Side-chain edits at a minibinder interface with a ketosteroid isomerase-like protein

The target was a ketosteroid isomerase-like protein from Actinomycetospora, possibly a single domain of it: MTDLIELTTRTWNDRDRTGYRDCYAEDAELVVPGLAGKGHEVLLDFWDENMAAFPDNHITVHRAVARDDVLVEESRLDATNTGPLAGPDGSPIPATGRSVSIPFAGIHVVRDGRITSSHFYWDTYDMLGQLGLLEH

The starting minibinder had 69 residues: MEELKKGKRFRAFIEFSPIFFPPTLSYAYQREDGTVELNGKIYTFEEFKELIEKAERKGRLRSMIIEPL

This is the structural model for those sequences.
């Protein structure tokens, strides 16, 4: 049942962009802090921005629970910011060189073996603090 | 974007929603020459329109309130 979380995590960690995309239905919803969108274009933009900012990132799944068509993960992303960050208006912010460890939760809905909705939750303030990007 | 008509200068309050930052309130002001100043940078009207449309397509546009000047 939680095999799909294992697959998304493995394809993410192995940088298998097409494999990650194919875990999701073509019209799948993606919700993260501050953003909601649908479709593979939105999903792959999310992928590309993370991989650009955090080329060495790695996701560890600490817990996964499934009930009916809902999968829940409690996970962590560890990375060093060695690439540009997409800034508030889309302009690149130079790499900080700082390392981050970001706990996150994911709630996924699955139909026909594909994710139709992913809602991710993390603390953006904590992430920016670790990056050294909080306002003075 | 229908409110972005030629012949009426505007200002706009724009809330972007980037992945790595909290929602960000920005101010756009159309200058008398038709260019648009956004966060201290100057765009042609077409460049500004494309920026907004791209943000909207990517799910990065949370809100936009347009007022005539």
């Amino acid at each position: 049942m939680t095999d799909l979380i294992e697959l998304t995590t493995r394809t993410w960690n192995d940088r298998d962009r097409t494999g990650y995309r194919d875990c999701y239905a073509e019209d799948a919803e993606l919700v993260v802090p501050g953003l909601a969108g649908k479709g593979h274009e939105v999903l792959l933009d999310f992928w590309d921005e993370n991989m650009a900012a955090f080329p060495d990132n790695h996701i560890t799944v600490h817990r996964a629970v499934a009930r009916d068509d809902v999968l829940v993960e409690e996970s962590r992303l560890d990375a060093t910011n060695t690439g540009p960050l997409a800034g508030p208006d889309g302009s690149p912010i130079p790499a900080t060189g700082r390392s981050v460890s970001i706990p996150f939760a994911g709630i996924h809905v699955v139909r026909d073996g594909r994710i139709t909705s992913s809602h991710f939750y993390w603390d953006t303030y904590d992430m920016l603090g670790q990056l050294g990007l909080l306002e003075h | 974007m229908e409110e972005l008509k030629k012949g009426k200068r505007f200002r706009a309050f724009i809330e972007f929603s980037p992945i790595f930052f909290p929602p960000t309130l920005s101010y756009a002001y159309q200058r008398e020459d038709g260019t648009v100043e956004l966060n201290g940078k100057i765009y042609t009207f077409e460049e500004f329109k494309e920026l907004i449309e791209k943000a909207e397509r990517k799910g990065r546009l949370r809100s936009m309130i347009i007022e005539p000047l």

The target site included a largely nonpolar stretch from V32 to G37, a helical face bearing F46 and the acidic E41, D45 and E49, and a strand and loop from L85 to I93. Target F54, M127, L128 and L131 added hydrophobic surface. All structures and binding effects were computed, and none was tested by experiment. Each binder mutant was compared with the incumbent, the best design so far, and its edits were retained only where stated.

1. K to E at position 8, P to Q at position 18 and F to G at position 21 left predicted binding essentially unchanged. Neither the starting design nor this loop mutant could be placed reliably on the target, so contacts offered no explanation.

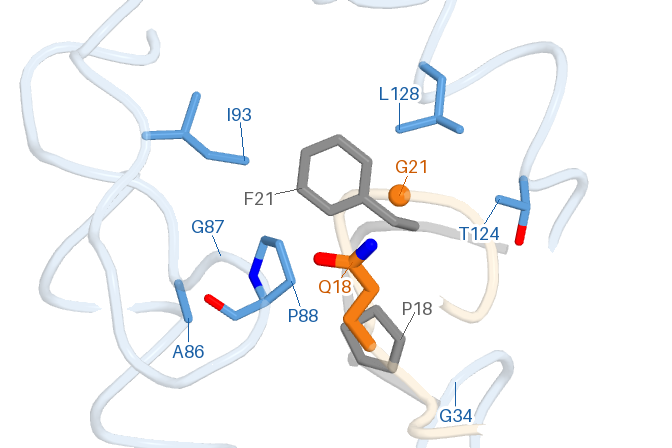
F to G at position 21 and P to Q at position 18 near target P88, I93 and L128, with old side chains gray, new ones orange and target residues blue. Each close-up shows one of several predicted models, with close polar atoms joined by dashes; some don't hold up in repeat predictions, and the text doesn't count them.

2. P to W at position 18 strengthened the modelled interaction and was retained. The binder now had a defined placement, with its loop residue W18 lying against target P88 and hydrogen-bonding to that residue's backbone. The broad indole probably suited the proline ring, although removing the binder's own proline may also have freed the loop.

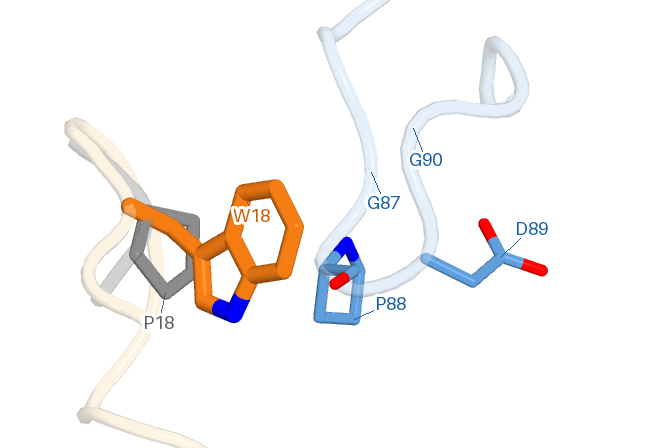
P to W at position 18 beside target G87, P88 and D89.

3. I to M at position 19 with R to A at position 62 gave a predicted loss. Binder I19 had rested on target F46 and E49, whereas the strand residue R62 only grazed target G34. The mutant's placement was uncertain. Flexible methionine may have supported the loop less well, but the edits were not separated.

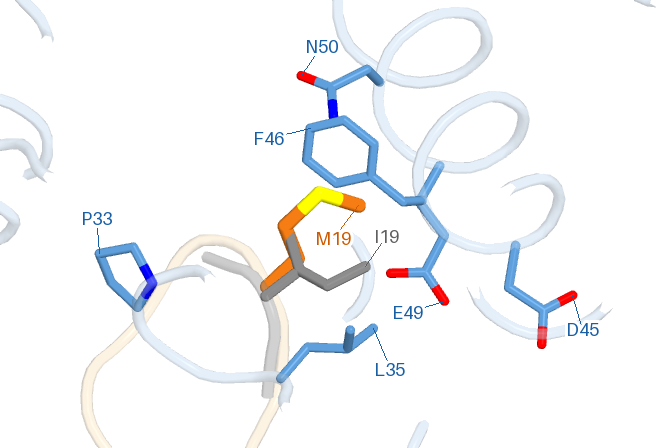
I to M at position 19 near target L35, F46 and E49.

4. F to G at position 21 with S to M at position 26 was favored by the calculation, and both were kept. Binder F21 had contacted target G87, P88, I93, L128 and L133, while glycine merely brushed L128. On the binder's second strand, M26 reached target P88 and D89, where serine had lacked a stable partner. Binder F16 gained the same partners, although W18 lost its hydrogen bond. Better enclosure of target P88 may have outweighed the losses.

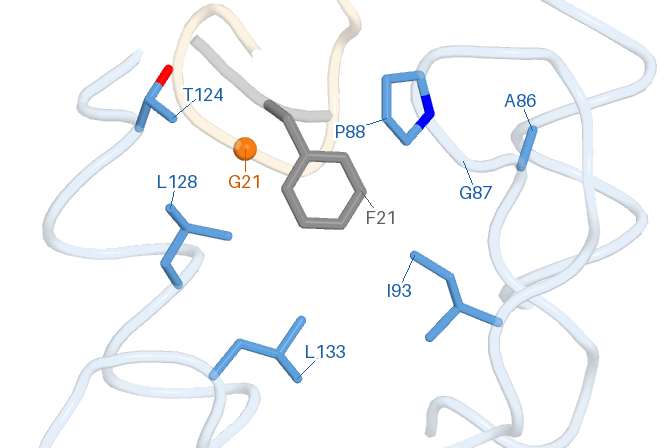
F to G at position 21 amid target P88, I93, L128 and L133.

5. I to L at position 52, A to Q at position 55 and G to E at position 59 produced a predicted gain and entered the incumbent. The binder's helical Q55, unlike alanine, hydrogen-bonded to the target P88 backbone and contacted D89. Binder G59 had scarcely reached target A36, but E59 met G37 and V42 and bonded to the K38 backbone. These polar contacts plausibly helped, as position 52 made no lasting contact in either form.

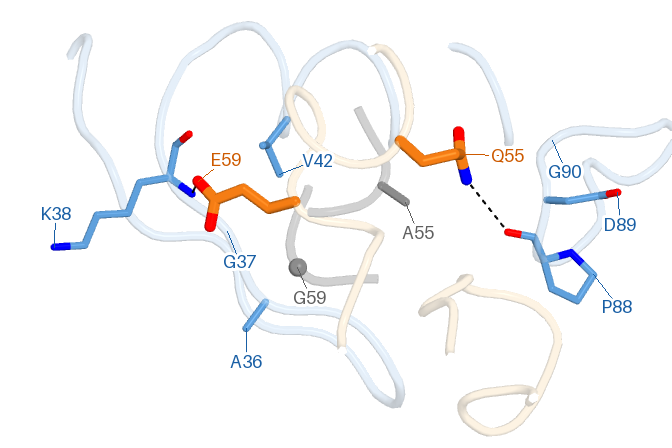
G to E at position 59 and A to Q at position 55 with target K38, V42, P88 and D89.

6. F to L at position 20 with E to S at position 59 made the modelled interaction far weaker. Binder F20 had lain against target E49, A53, F54 and L85, and E59 had bonded to the target backbone. No reliable placement remained, perhaps because the smaller side chains could not reach these partners.

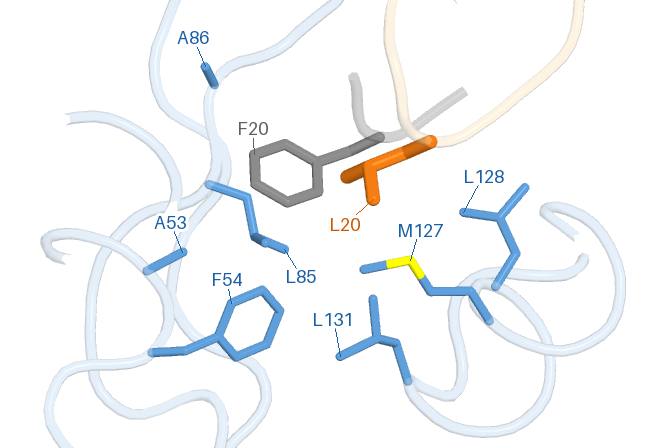
F to L at position 20 near target A53, F54 and L85.

7. I to Y at position 19 with G to H at position 21 caused a large predicted loss. Binder Y19 retained isoleucine's partners, target L35 and F46, while adding V32 to G34 and a hydrogen bond to E49. Binder H21 met target I93, but S17 lost its contacts. The contacts did not readily explain so large a loss; burying polar groups may have been costly.

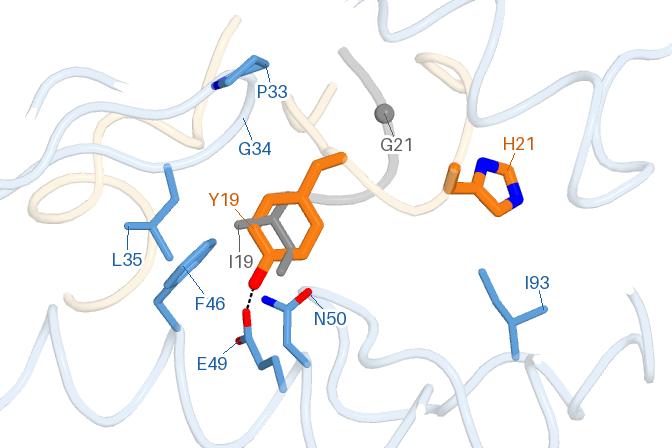
I to Y at position 19 and G to H at position 21 with target F46, E49 and I93.

8. For F to I at position 20 with R to K at position 60, the predicted effect was negative. Binder I20 kept target L85 but exchanged E49, A53 and F54 for M127 and L128. Binder K60 preserved arginine's salt bridge to target E49 and added one to D45. Loss of the aromatic ring therefore seemed the likelier cause, though lysine could not be excluded.

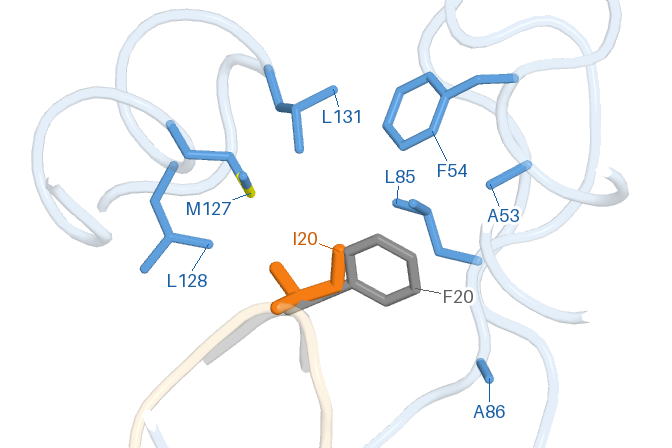
F to I at position 20 among target F54, L85, M127 and L128.

9. W to L at position 18 with F to M at position 20 was strongly disfavored by the calculation. Binder L18 touched target G87 and P88 but, unlike tryptophan, missed I93. Binder M20 kept most of phenylalanine's partners, suggesting that aliphatic chains could reach these surfaces without matching the fit of flat rings.

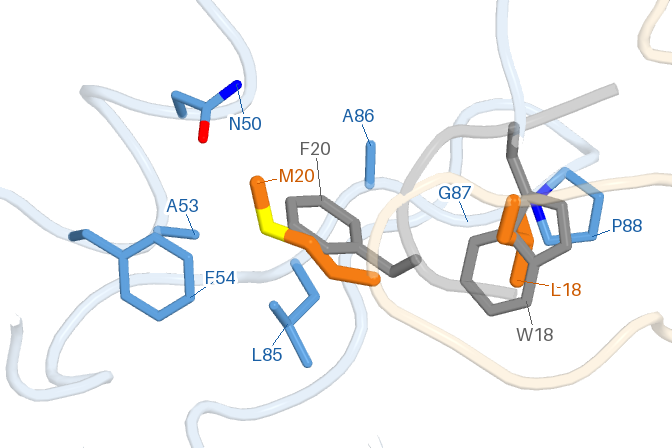
F to M at position 20 and W to L at position 18 beside target F54, L85 and P88.

10. S to A at position 17 with E to L at position 56 was about neutral in the calculation. Binder A17 stayed against target L35 but lacked serine's hydrogen bond to the G34 backbone, so that bond appeared dispensable. Neither residue at position 56 engaged the target consistently.

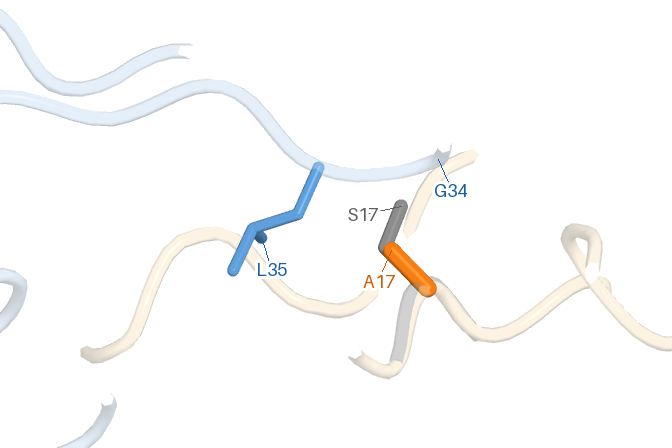
S to A at position 17 next to target G34 and L35.

11. L to M at position 38 made little predicted difference. On the binder's third strand, both residues touched target D89, and these similarly sized nonpolar chains seemed interchangeable there.

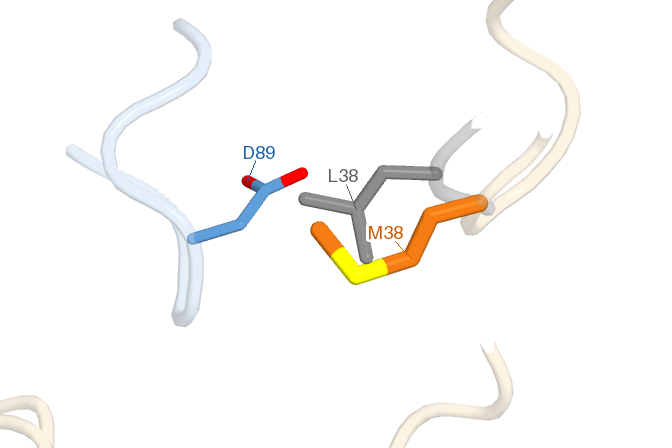
L to M at position 38 beside target D89.

12. I to F at position 19 with E to D at position 59 had a positive predicted effect, and both were carried forward. Binder F19 extended beyond target L35 and F46 to V32, P33, G34 and E49, covering the same patch as tyrosine without a hydroxyl to accommodate. Binder D59 gave up glutamate's contacts, and both it and its neighbor K58 formed main-chain hydrogen bonds with target A36. Wider packing, backbone pairing or both could have accounted for the gain.

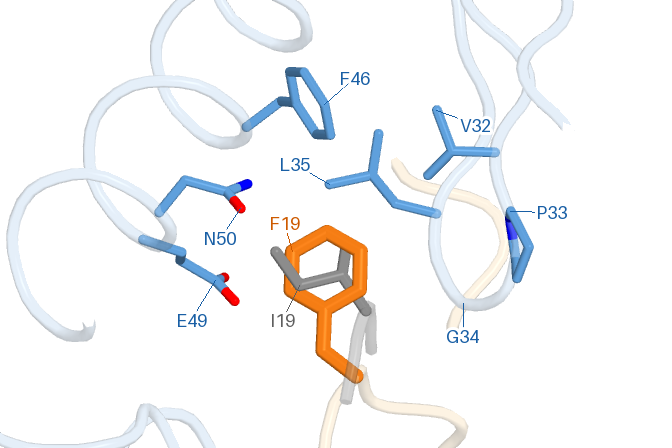
I to F at position 19 against target V32 to L35, F46 and E49.

13. F to V at position 16 with R to F at position 57 greatly weakened the modelled interaction, leaving the binding mode unresolved. The binder's strand residue F16 had covered target P88, and its helical R57 had formed a salt bridge with target E41. Either the reduced surface or the missing charge could have been responsible.

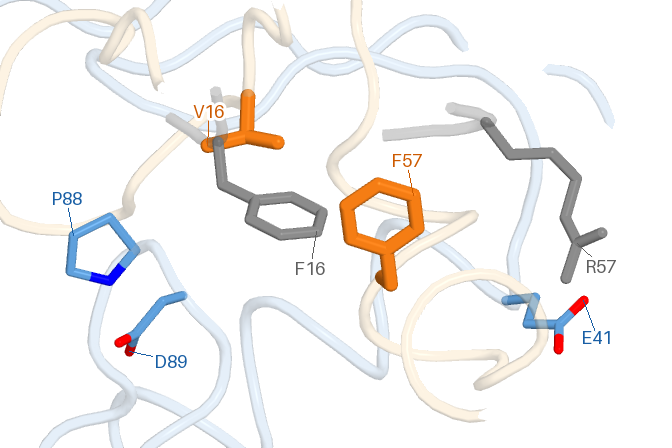
F to V at position 16 and R to F at position 57 with target E41, P88 and D89.

14. R to I at position 60 alone brought a large predicted loss. Isoleucine still touched target L35 but could form neither the salt bridge to E49 nor arginine's hydrogen bond to the G34 backbone. Binder F19 and F20 also lost contacts, suggesting that arginine helped seat the aromatic loop.

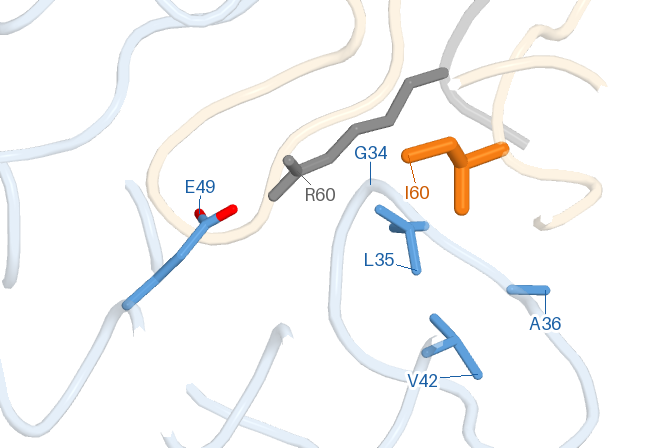
R to I at position 60 near target G34, L35 and E49.

15. W to L at position 18 with K to R at position 54 was heavily disfavored by the calculation, and no dependable complex emerged. Binder W18 had spanned target A86 to P88 and I93, whereas binder K54 only skimmed target D45. Together with mutant 9, this implicated the loss of tryptophan, though neither mutant isolated it.

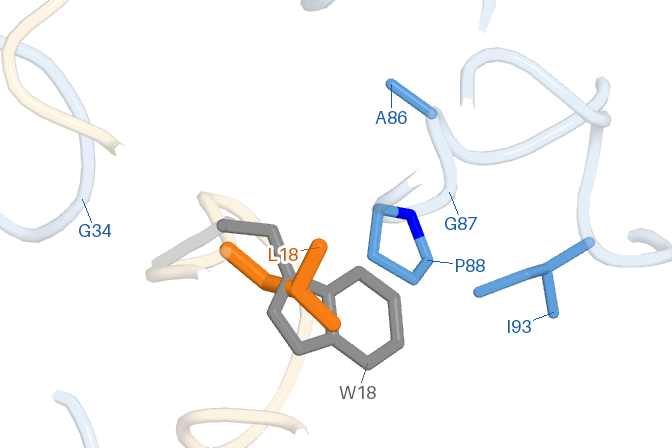
W to L at position 18 beside target A86, G87, P88 and I93.

16. F to M at position 19, L to N at position 38 and Q to Y at position 55 had a strongly negative predicted effect. The binder could no longer be positioned with confidence. Losing the broad packing of F19 or the bond from Q55 to target P88 probably mattered more than the marginal contact of binder L38 with target D89.

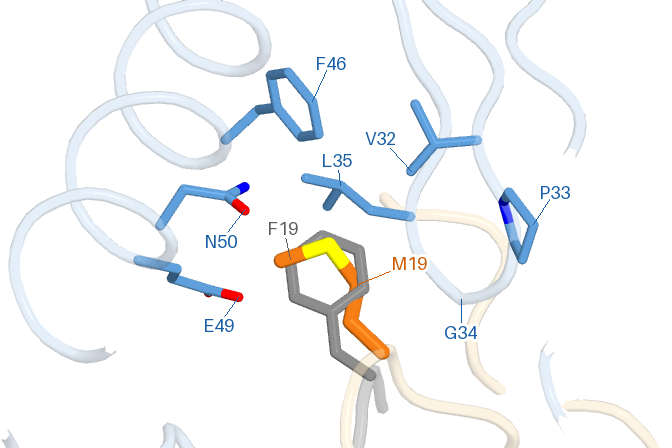
F to M at position 19 near target V32, L35 and F46.

Mutant 12 was the best design overall, with far stronger predicted binding than the start and an interface modelled with moderate confidence. It carried W18, F19, G21, M26, L52, Q55 and D59: MEELKKGKRFRAFIEFSWFFGPPTLMYAYQREDGTVELNGKIYTFEEFKELLEKQERKDRLRSMIIEPL

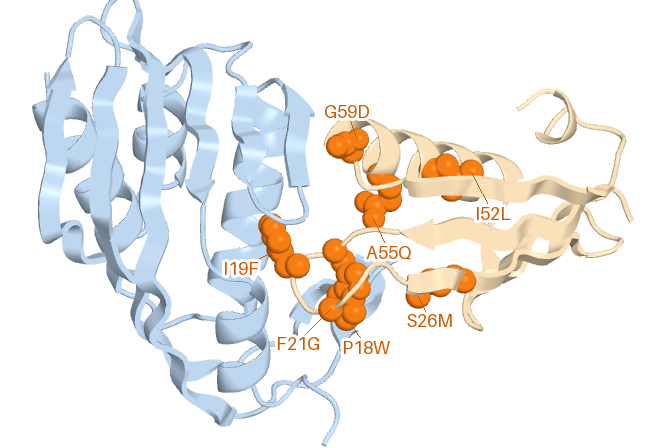
The final complex, with the target pale blue, the binder pale orange and side chains differing from the start as orange spheres.

The predictions favored a binder with an aromatic loop: W18 over target A86 to P88 and I93, F19 between the target's V32 to L35 stretch and F46, and F20 against target F54, L85 and L131. Binder F16, T24 and M26 supplied further packing around target P88, and Q55 bonded to its backbone. A polar binder segment completed the interface, with R57, K58 and R60 pairing with target E41, D45 and E49, respectively, and the main chain at positions 58 and 59 bonding to target A36.

Among these residues, only W18 and R60 were supported by single edits; the others rested on combined edits or contacts alone. The calculation disfavored replacing the charge at position 60 with a nonpolar chain, as well as mutants that exchanged the rings at positions 16 and 18 to 20 for aliphatic chains or combined Y19 with H21. Additional contacts did not by themselves ensure a predicted gain.